The target is acyl carrier protein from Flavobacteriales.

Target sequence: MKEKIIQIMAEVFEMPINDFPVEISQDSIENWDSLRHLNLIVELEETFNKSFNPEDIAEMTSLEKIMDFLSN

Starting nanobody: EVQLVESGGGLVQPGGSLRLSCAASGFTPDIYIDSWVRQAPGKGLEWVSYIFSDGGRTNYADSVKGRFTISRDNSKNTLYLQMNSLRAEDTASYYCARFHLLDPDLNVWGQGTLVTVSS

Co-folded model of the target and the binder:
Amino acid sequence: MKEKIIQIMAEVFEMPINDFPVEISQDSIENWDSLRHLNLIVELEETFNKSFNPEDIAEMTSLEKIMDFLSN
Amino acid sequence: EVQLVESGGGLVQPGGSLRLSCAASGFTPDIYIDSWVRQAPGKGLEWVSYIFSDGGRTNYADSVKGRFTISRDNSKNTLYLQMNSLRAEDTASYYCARFHLLDPDLNVWGQGTLVTVSS
Repeated sequence: MKEKIIQIMAEVFEMPINDFPVEISQDSIENWDSLRHLNLIVELEETFNKSFNPEDIAEMTSLEKIMDFLSN
Repeated sequence: EVQLVESGGGLVQPGGSLRLSCAASGFTPDIYIDSWVRQAPGKGLEWVSYIFSDGGRTNYADSVKGRFTISRDNSKNTLYLQMNSLRAEDTASYYCARFHLLDPDLNVWGQGTLVTVSS
């Protein structure tokens, strides 16, 4: 799960996996804007066959939080 | 500042249809998510459907897929929910809400409109 999420992030943010900081979040990824966030959510929903609550989408701003939402 | 006002709720028999409207006033300059959320009597909030402000993406709760359709009319700044094949389980207060993609302090809720599905 974690490795797949990071692969998706690499594609959406157009960054090599090796360029990601230890703690991956909106604060640590400079190009994590609204358009990239939209694309990330779309790809996560398709890959994990999930429908996220719209309220939760705005809170899915770190790898840790994304893993928490995908774990239930 | 954005304000949302719902209308179109009412009493309808099972198998019937209703269309809810949500008129938005004001401007939101960033990507946002317009949604319908409902609350059945004595229950918690359940998201129903949402549509992204870029116009291309919609999503639905499994409980309403194939029966409900979300749409927007950008010229009227209005969100719609077409509800077909209504069931008693759909009885709830329906709220429209606008969720900012990255700043939840900008989220806005309407006042709600009651839908009752009953014989």

All structures and binding effects here are predictions from computer-built interfaces, not measurements.

Swapping in P29F is predicted to leave the nanobody an equally good binder of the target. Neither proline nor phenylalanine at this CDR1 position gives a complex that can be modelled reliably, so there are no contacts to compare. The starting sequence remains the template, meaning the best design so far, on which the next variant is built.

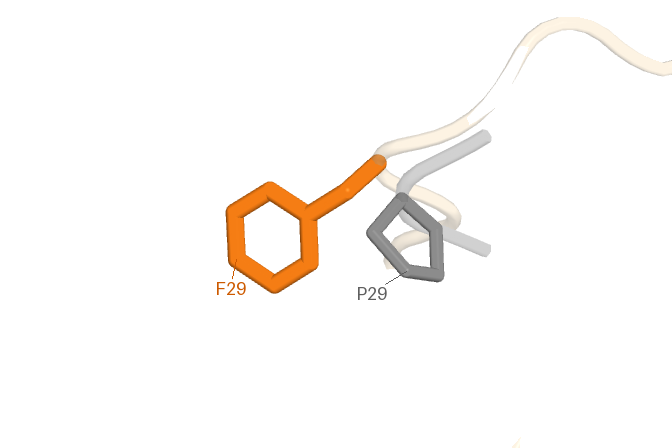
P29F, with the old side chain in gray and the new one in orange; target residues are blue in these close-ups, but none is near enough to appear here. The close-ups each come from a single predicted structure, whose polar contacts are dashed; the text follows the consensus of the predictions, so the two can differ.

Relative to the template, F99R in CDR3 is expected to bind about the same. Trading an aromatic ring for a positive charge is a big chemical step, but the nanobody still has no well-defined position on the target. F99 stays.

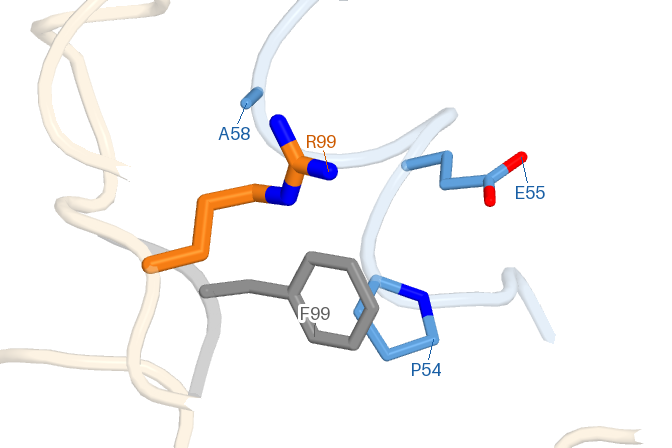
F99R with target residues P54, E55 and A58.

Against the target, the Y32S+L101P variant is predicted to perform better than the template. A credible binding mode now appears, with P101 in CDR3 resting against target S34 and L38, and S32 in CDR1 only grazing L38. Proline restricts the backbone and may hold CDR3 in a shape that fits this helix, although this variant alone cannot separate the two changes. Both go into the template.

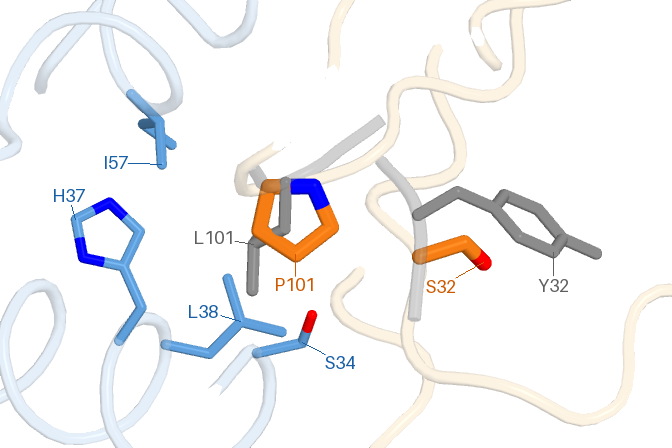
Y32S+L101P with target residues S34, H37, L38 and I57.

After L102S, the binder shows a predicted loss in affinity relative to the template. L102 in CDR3 lies against target D33, S34 and H37, where a loop runs into a helix, and with serine the placement of the whole nanobody becomes uncertain again. A small polar side chain probably cannot cover the surface that leucine buries. L102 is kept.

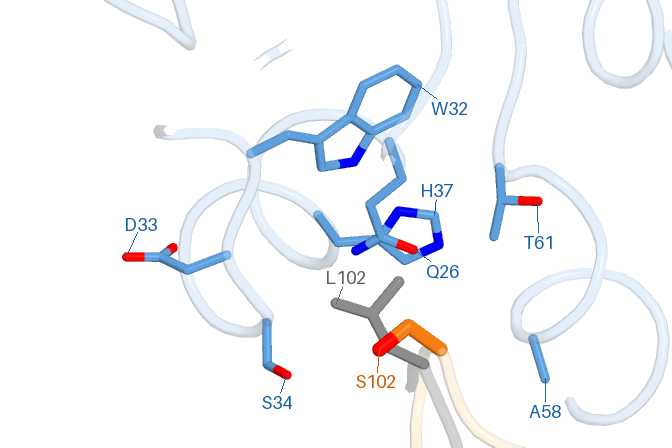
L102S with nearby target residues, including Q26, D33, S34 and H37.

For I31L in CDR1, the prediction is a better binder. Isoleucine and leucine both sit against target S34, L35 and L38, so the contacts alone don't explain the gain. Leucine branches farther from the backbone and may simply settle more comfortably beside the target's leucines. L31 is carried forward.

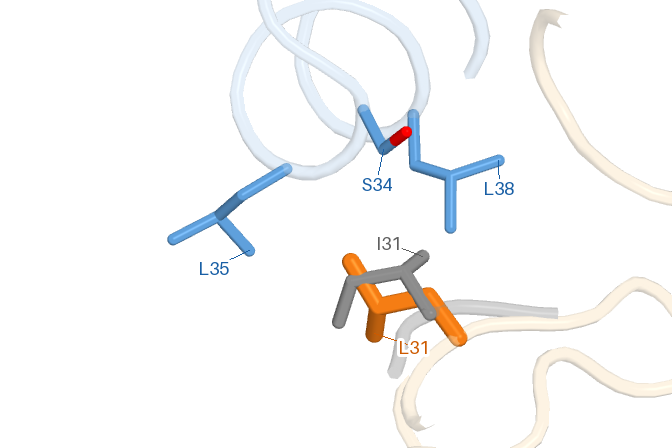
I31L with target residues S34, L35 and L38.

Swapping in D54N is expected to make the nanobody a stronger binder. The aspartate in CDR2 has no consistent contact with the target, while the asparagine just brushes target L35. Removing a negative charge may help beside a hydrophobic side chain, or on a target this acidic overall, but so light a contact is thin evidence for either idea. N54 joins the template.

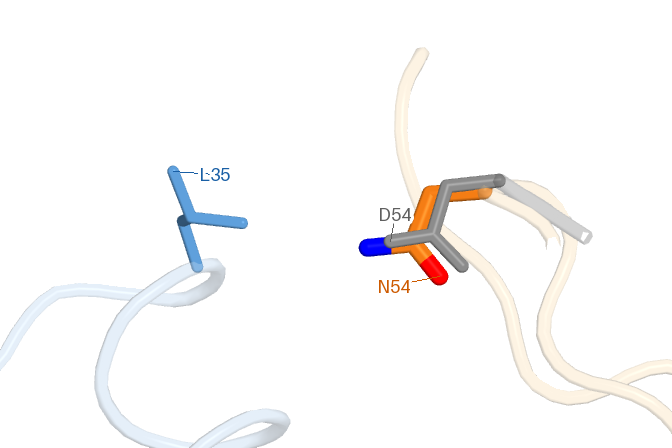
D54N with target residue L35.

Relative to the template, L31G is predicted to bind far worse. Glycine keeps only a faint touch on target S34, L35 and L38, where leucine fits snugly. The effect also spreads: binder P101 moves from target S34 toward I57 and A58, binder W47 loses target S51, and binder F99 loses target E55. Binder Y50 gains a hydrogen bond to the backbone of target F52, evidently not enough to compensate. The leucine seems to help seat the whole interface, and it stays.

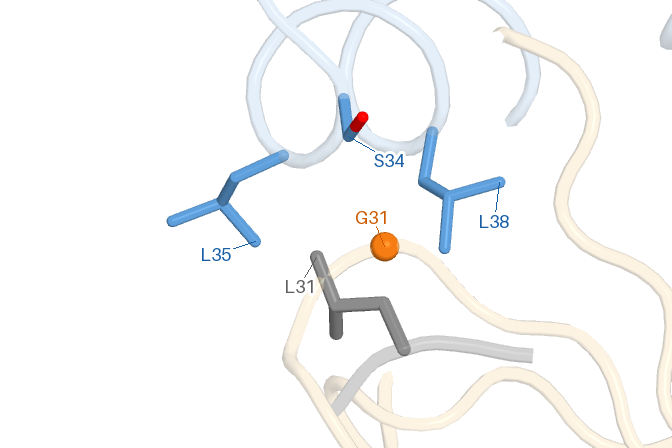
L31G with target residues S34, L35 and L38.

Against the target, the N59W variant performs worse than the template in the modelling. Either side chain at this CDR2 position hydrogen-bonds to target S51, but the neighbors rearrange. Binder R57 loses its salt bridge to target E46 and its packing against V42, and binder W47 comes off target S51. New contacts from binder I33, W47 and Y50 don't make up the difference. The bulky indole probably crowds this area, so N59 is retained.

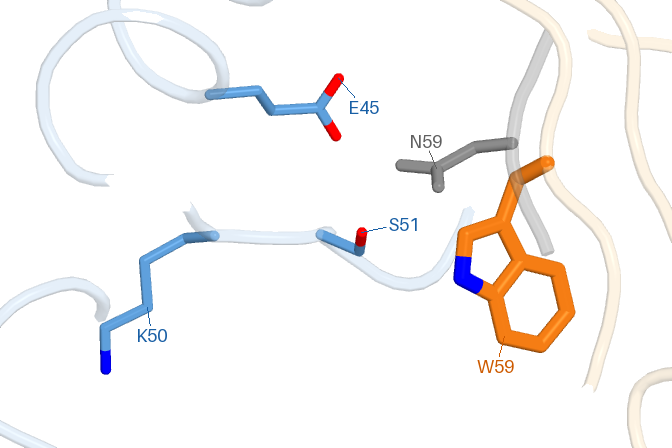
N59W with target residues E45, K50 and S51.

After Y50V, the binder shows a large drop in computed affinity from the template. Y50 in CDR2 hydrogen-bonds to target E45 and lies against P54, and with valine no dependable binding mode is found. Valine has neither the reach of the ring nor a hydroxyl, so it presumably gives up both interactions at once. The template keeps Y50.

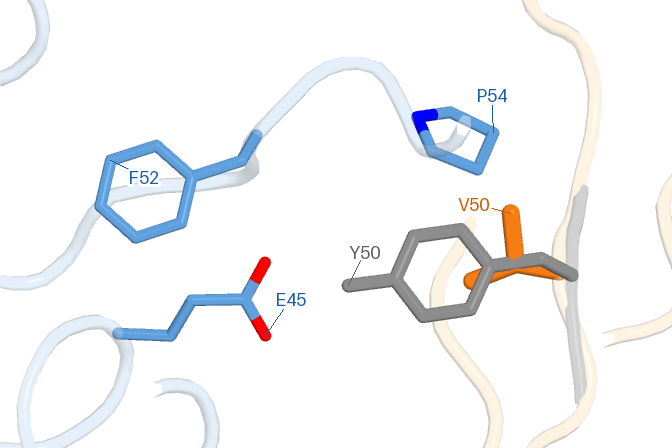
Y50V laid onto the template's pose, with target residues E45, F52 and P54.

For L31M+S35N, both in CDR1, the prediction is a worse binder. M31 meets target S34, L35 and L38 just as leucine does, and N35 presses on target P54, which serine only skims. Binder F52 and N54 pick up contacts too, including a hydrogen bond from N54 to target N39, but framework residue W47 loses target S51 and N53. That loss or methionine's flexibility could be the cost. Neither change can be blamed individually, and neither is kept.

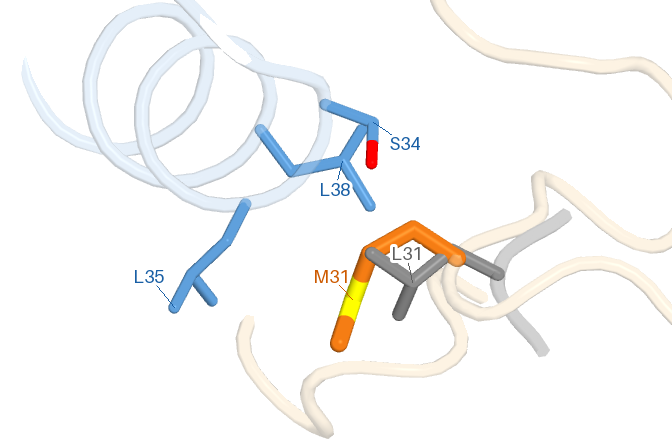
L31M with target residues S34, L35 and L38.

Swapping in L31I+P101L is predicted to leave the nanobody a much weaker binder. Both positions return to their starting residues, and the complex can no longer be placed with confidence. In the template, L31 and P101 share target S34 and L38. Since I31 gives a defined complex in the earlier Y32S+L101P design, losing the proline is the likelier cause, though it isn't tested alone. The template is unchanged.

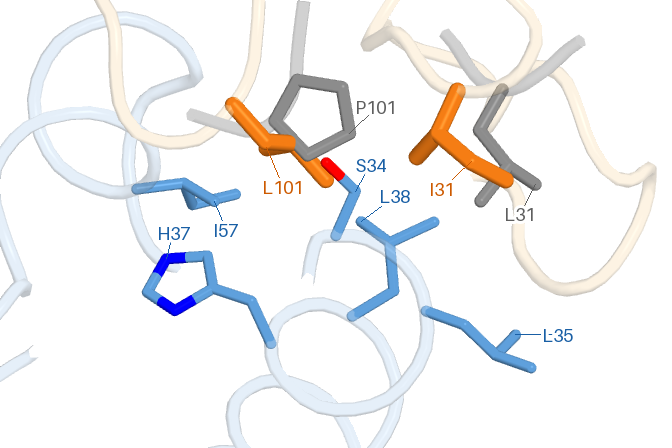
L31I+P101L with target residues S34, L35, H37, L38 and I57.

Relative to the template, F99N+L102H in CDR3 is expected to bind far worse. F99 covers target P54 and E55, which asparagine hardly reaches. H102 keeps leucine's contacts with target Q26, D33, S34 and H37 and adds a hydrogen bond to Q26, while binder F52 shifts from target V42 to I41. Replacing hydrophobic side chains with polar ones probably costs more than the new contacts return, but the share of each change is unknown. Both are dropped.

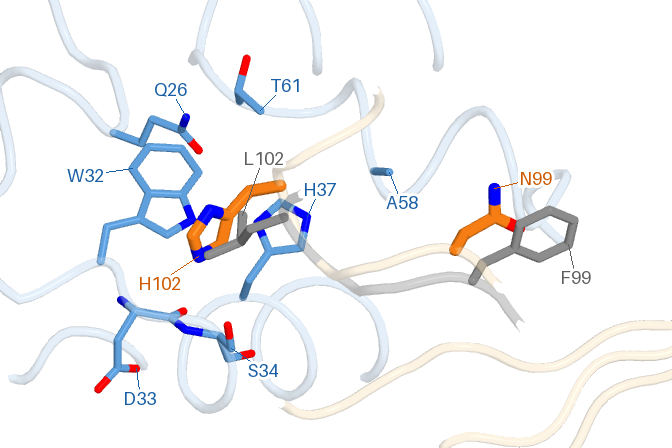
F99N+L102H with nearby target residues, including Q26, D33, S34 and H37.

Against the target, the F52L variant is computed to do worse than the template. Binder F52 in CDR2 nestles against a hydrophobic patch of target L38, V42 and I57. Leucine makes only glancing contact with these and with target I41 and E45, and extra contacts from binder Y50 and N54 don't rescue it. The shorter, branched side chain apparently fills the space less well, so F52 stays.

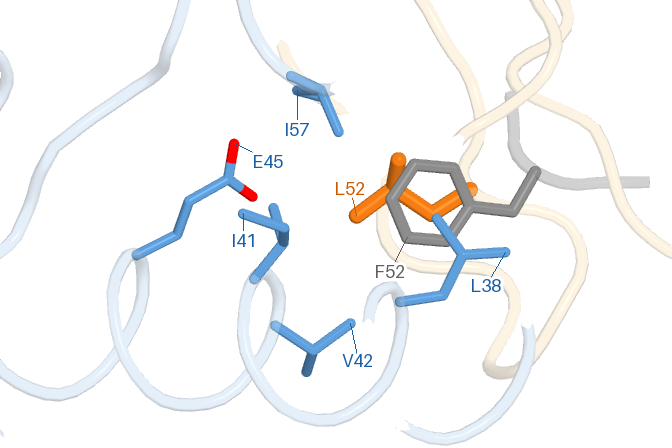
Binder F52L with target residues L38, I41, V42, E45 and I57.

After S32Y, the binder shows a predicted gain in affinity over the template. Neither residue holds a lasting contact with the target, so the contacts offer no explanation; tyrosine might support the nanobody's own loops. This restores the starting residue in CDR1, which suggests that L101P was the useful half of Y32S+L101P. Y32 goes into the template.

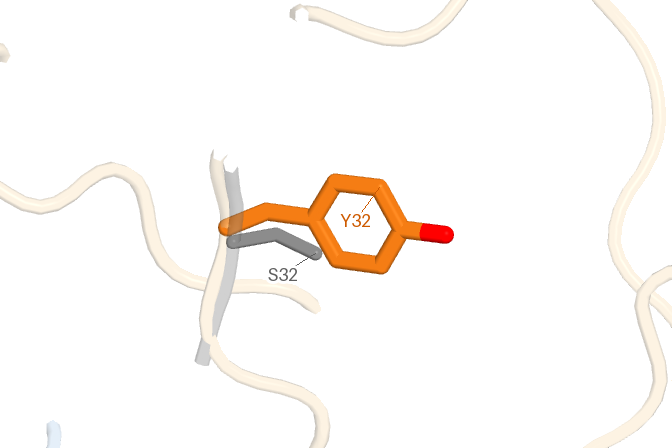
S32Y, with no target residue close enough to be drawn.

For F52M in the binder's CDR2, the prediction is a neutral change. Phenylalanine here contacts target L38, I41, V42 and I57. Methionine keeps all but I57, and binder N54 gains contact with target L38. A long, flexible hydrophobic chain seems able to follow this patch in a way that leucine cannot. With nothing gained overall, the template keeps F52.

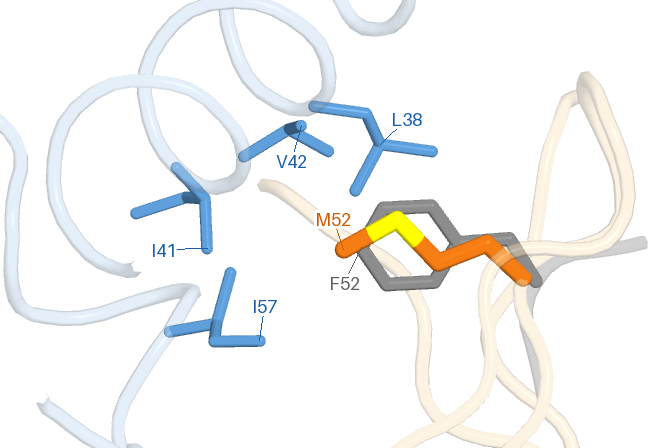
Binder F52M with target residues L38, I41, V42 and I57.

Swapping L102S into the current template is predicted to leave it a much weaker binder. This time the complex stays well defined, which shows what goes missing. Leucine's close fit against target Q26, D33, S34 and H37 dwindles to light touches on Q26, S34 and A58, and a new contact between binder Y50 and target I57 doesn't offset it. Serine loses in both backgrounds, which points to a need for bulk here. L102 stays.

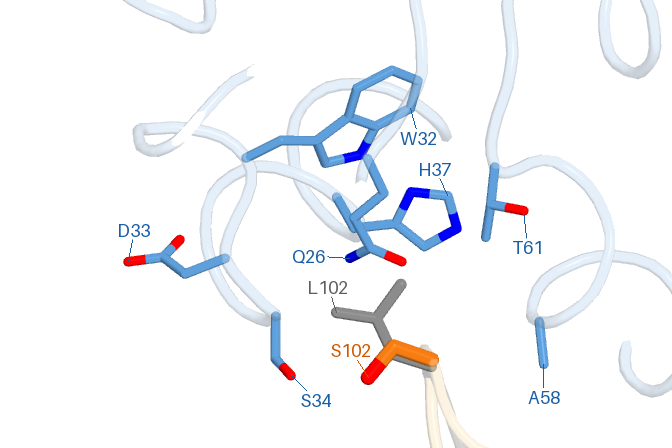
L102S with nearby target residues, including Q26, D33, S34, H37 and A58.

Relative to the template, H100E in CDR3 is expected to bind far worse. Histidine only brushes target S34 and A58, and glutamate still brushes A58 while binder S35 gains contact with target P54. Such small differences don't account for so large a loss. The new negative charge may be repelled by the acidic target, or histidine may help shape the loop. H100 is retained.

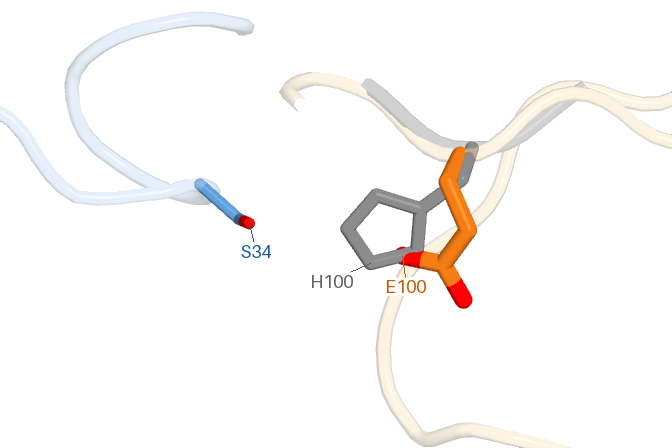
H100E with target residue S34.

The best design overall is the starting nanobody with I31L+D54N+L101P. It is predicted to bind far better than the start, and its interface is modelled with confidence.

Final sequence: EVQLVESGGGLVQPGGSLRLSCAASGFTPDLYIDSWVRQAPGKGLEWVSYIFSNGGRTNYADSVKGRFTISRDNSKNTLYLQMNSLRAEDTASYYCARFHPLDPDLNVWGQGTLVTVSS

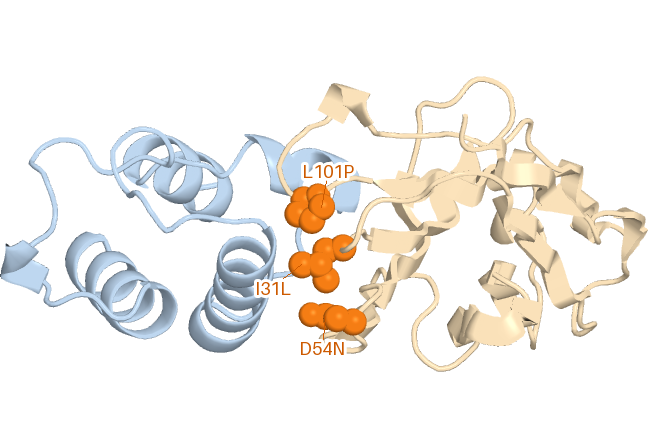
The whole final complex, with the target in pale blue, the binder in pale orange and the side chains that differ from the start as orange spheres.

On this target, the predictions favor close hydrophobic packing along the helix that carries S34, L35, L38, I41 and V42. On the binder, that means leucine at 31, proline at 101, and phenylalanine or methionine at 52, with I33 also contacting target L38 and I57. CDR3 extends the footprint, with L102 covering target Q26, D33, S34 and H37, and the aromatic F99 covering target P54 and E55. Framework residue W47 lies along target S51 through P54.

The favored designs also supply polar partners for the target's acidic side chains. Binder Y50 and N59 hydrogen-bond to target E45, N59 also bonds to target S51, and binder R57 forms salt bridges with target E45 and E46. At the binder's margins, the predictions prefer neutral asparagine to aspartate at 54 and tyrosine to serine at 32, despite little or no direct contact.

What they disfavor is shrinking the binder's side chains at 31, 50 or 102, putting leucine at 52, crowding 59 with tryptophan, or placing a negative charge at 54 or 100. Added contacts are a poor guide on their own, since several variants gain some and still lose predicted affinity when the existing packing is disturbed.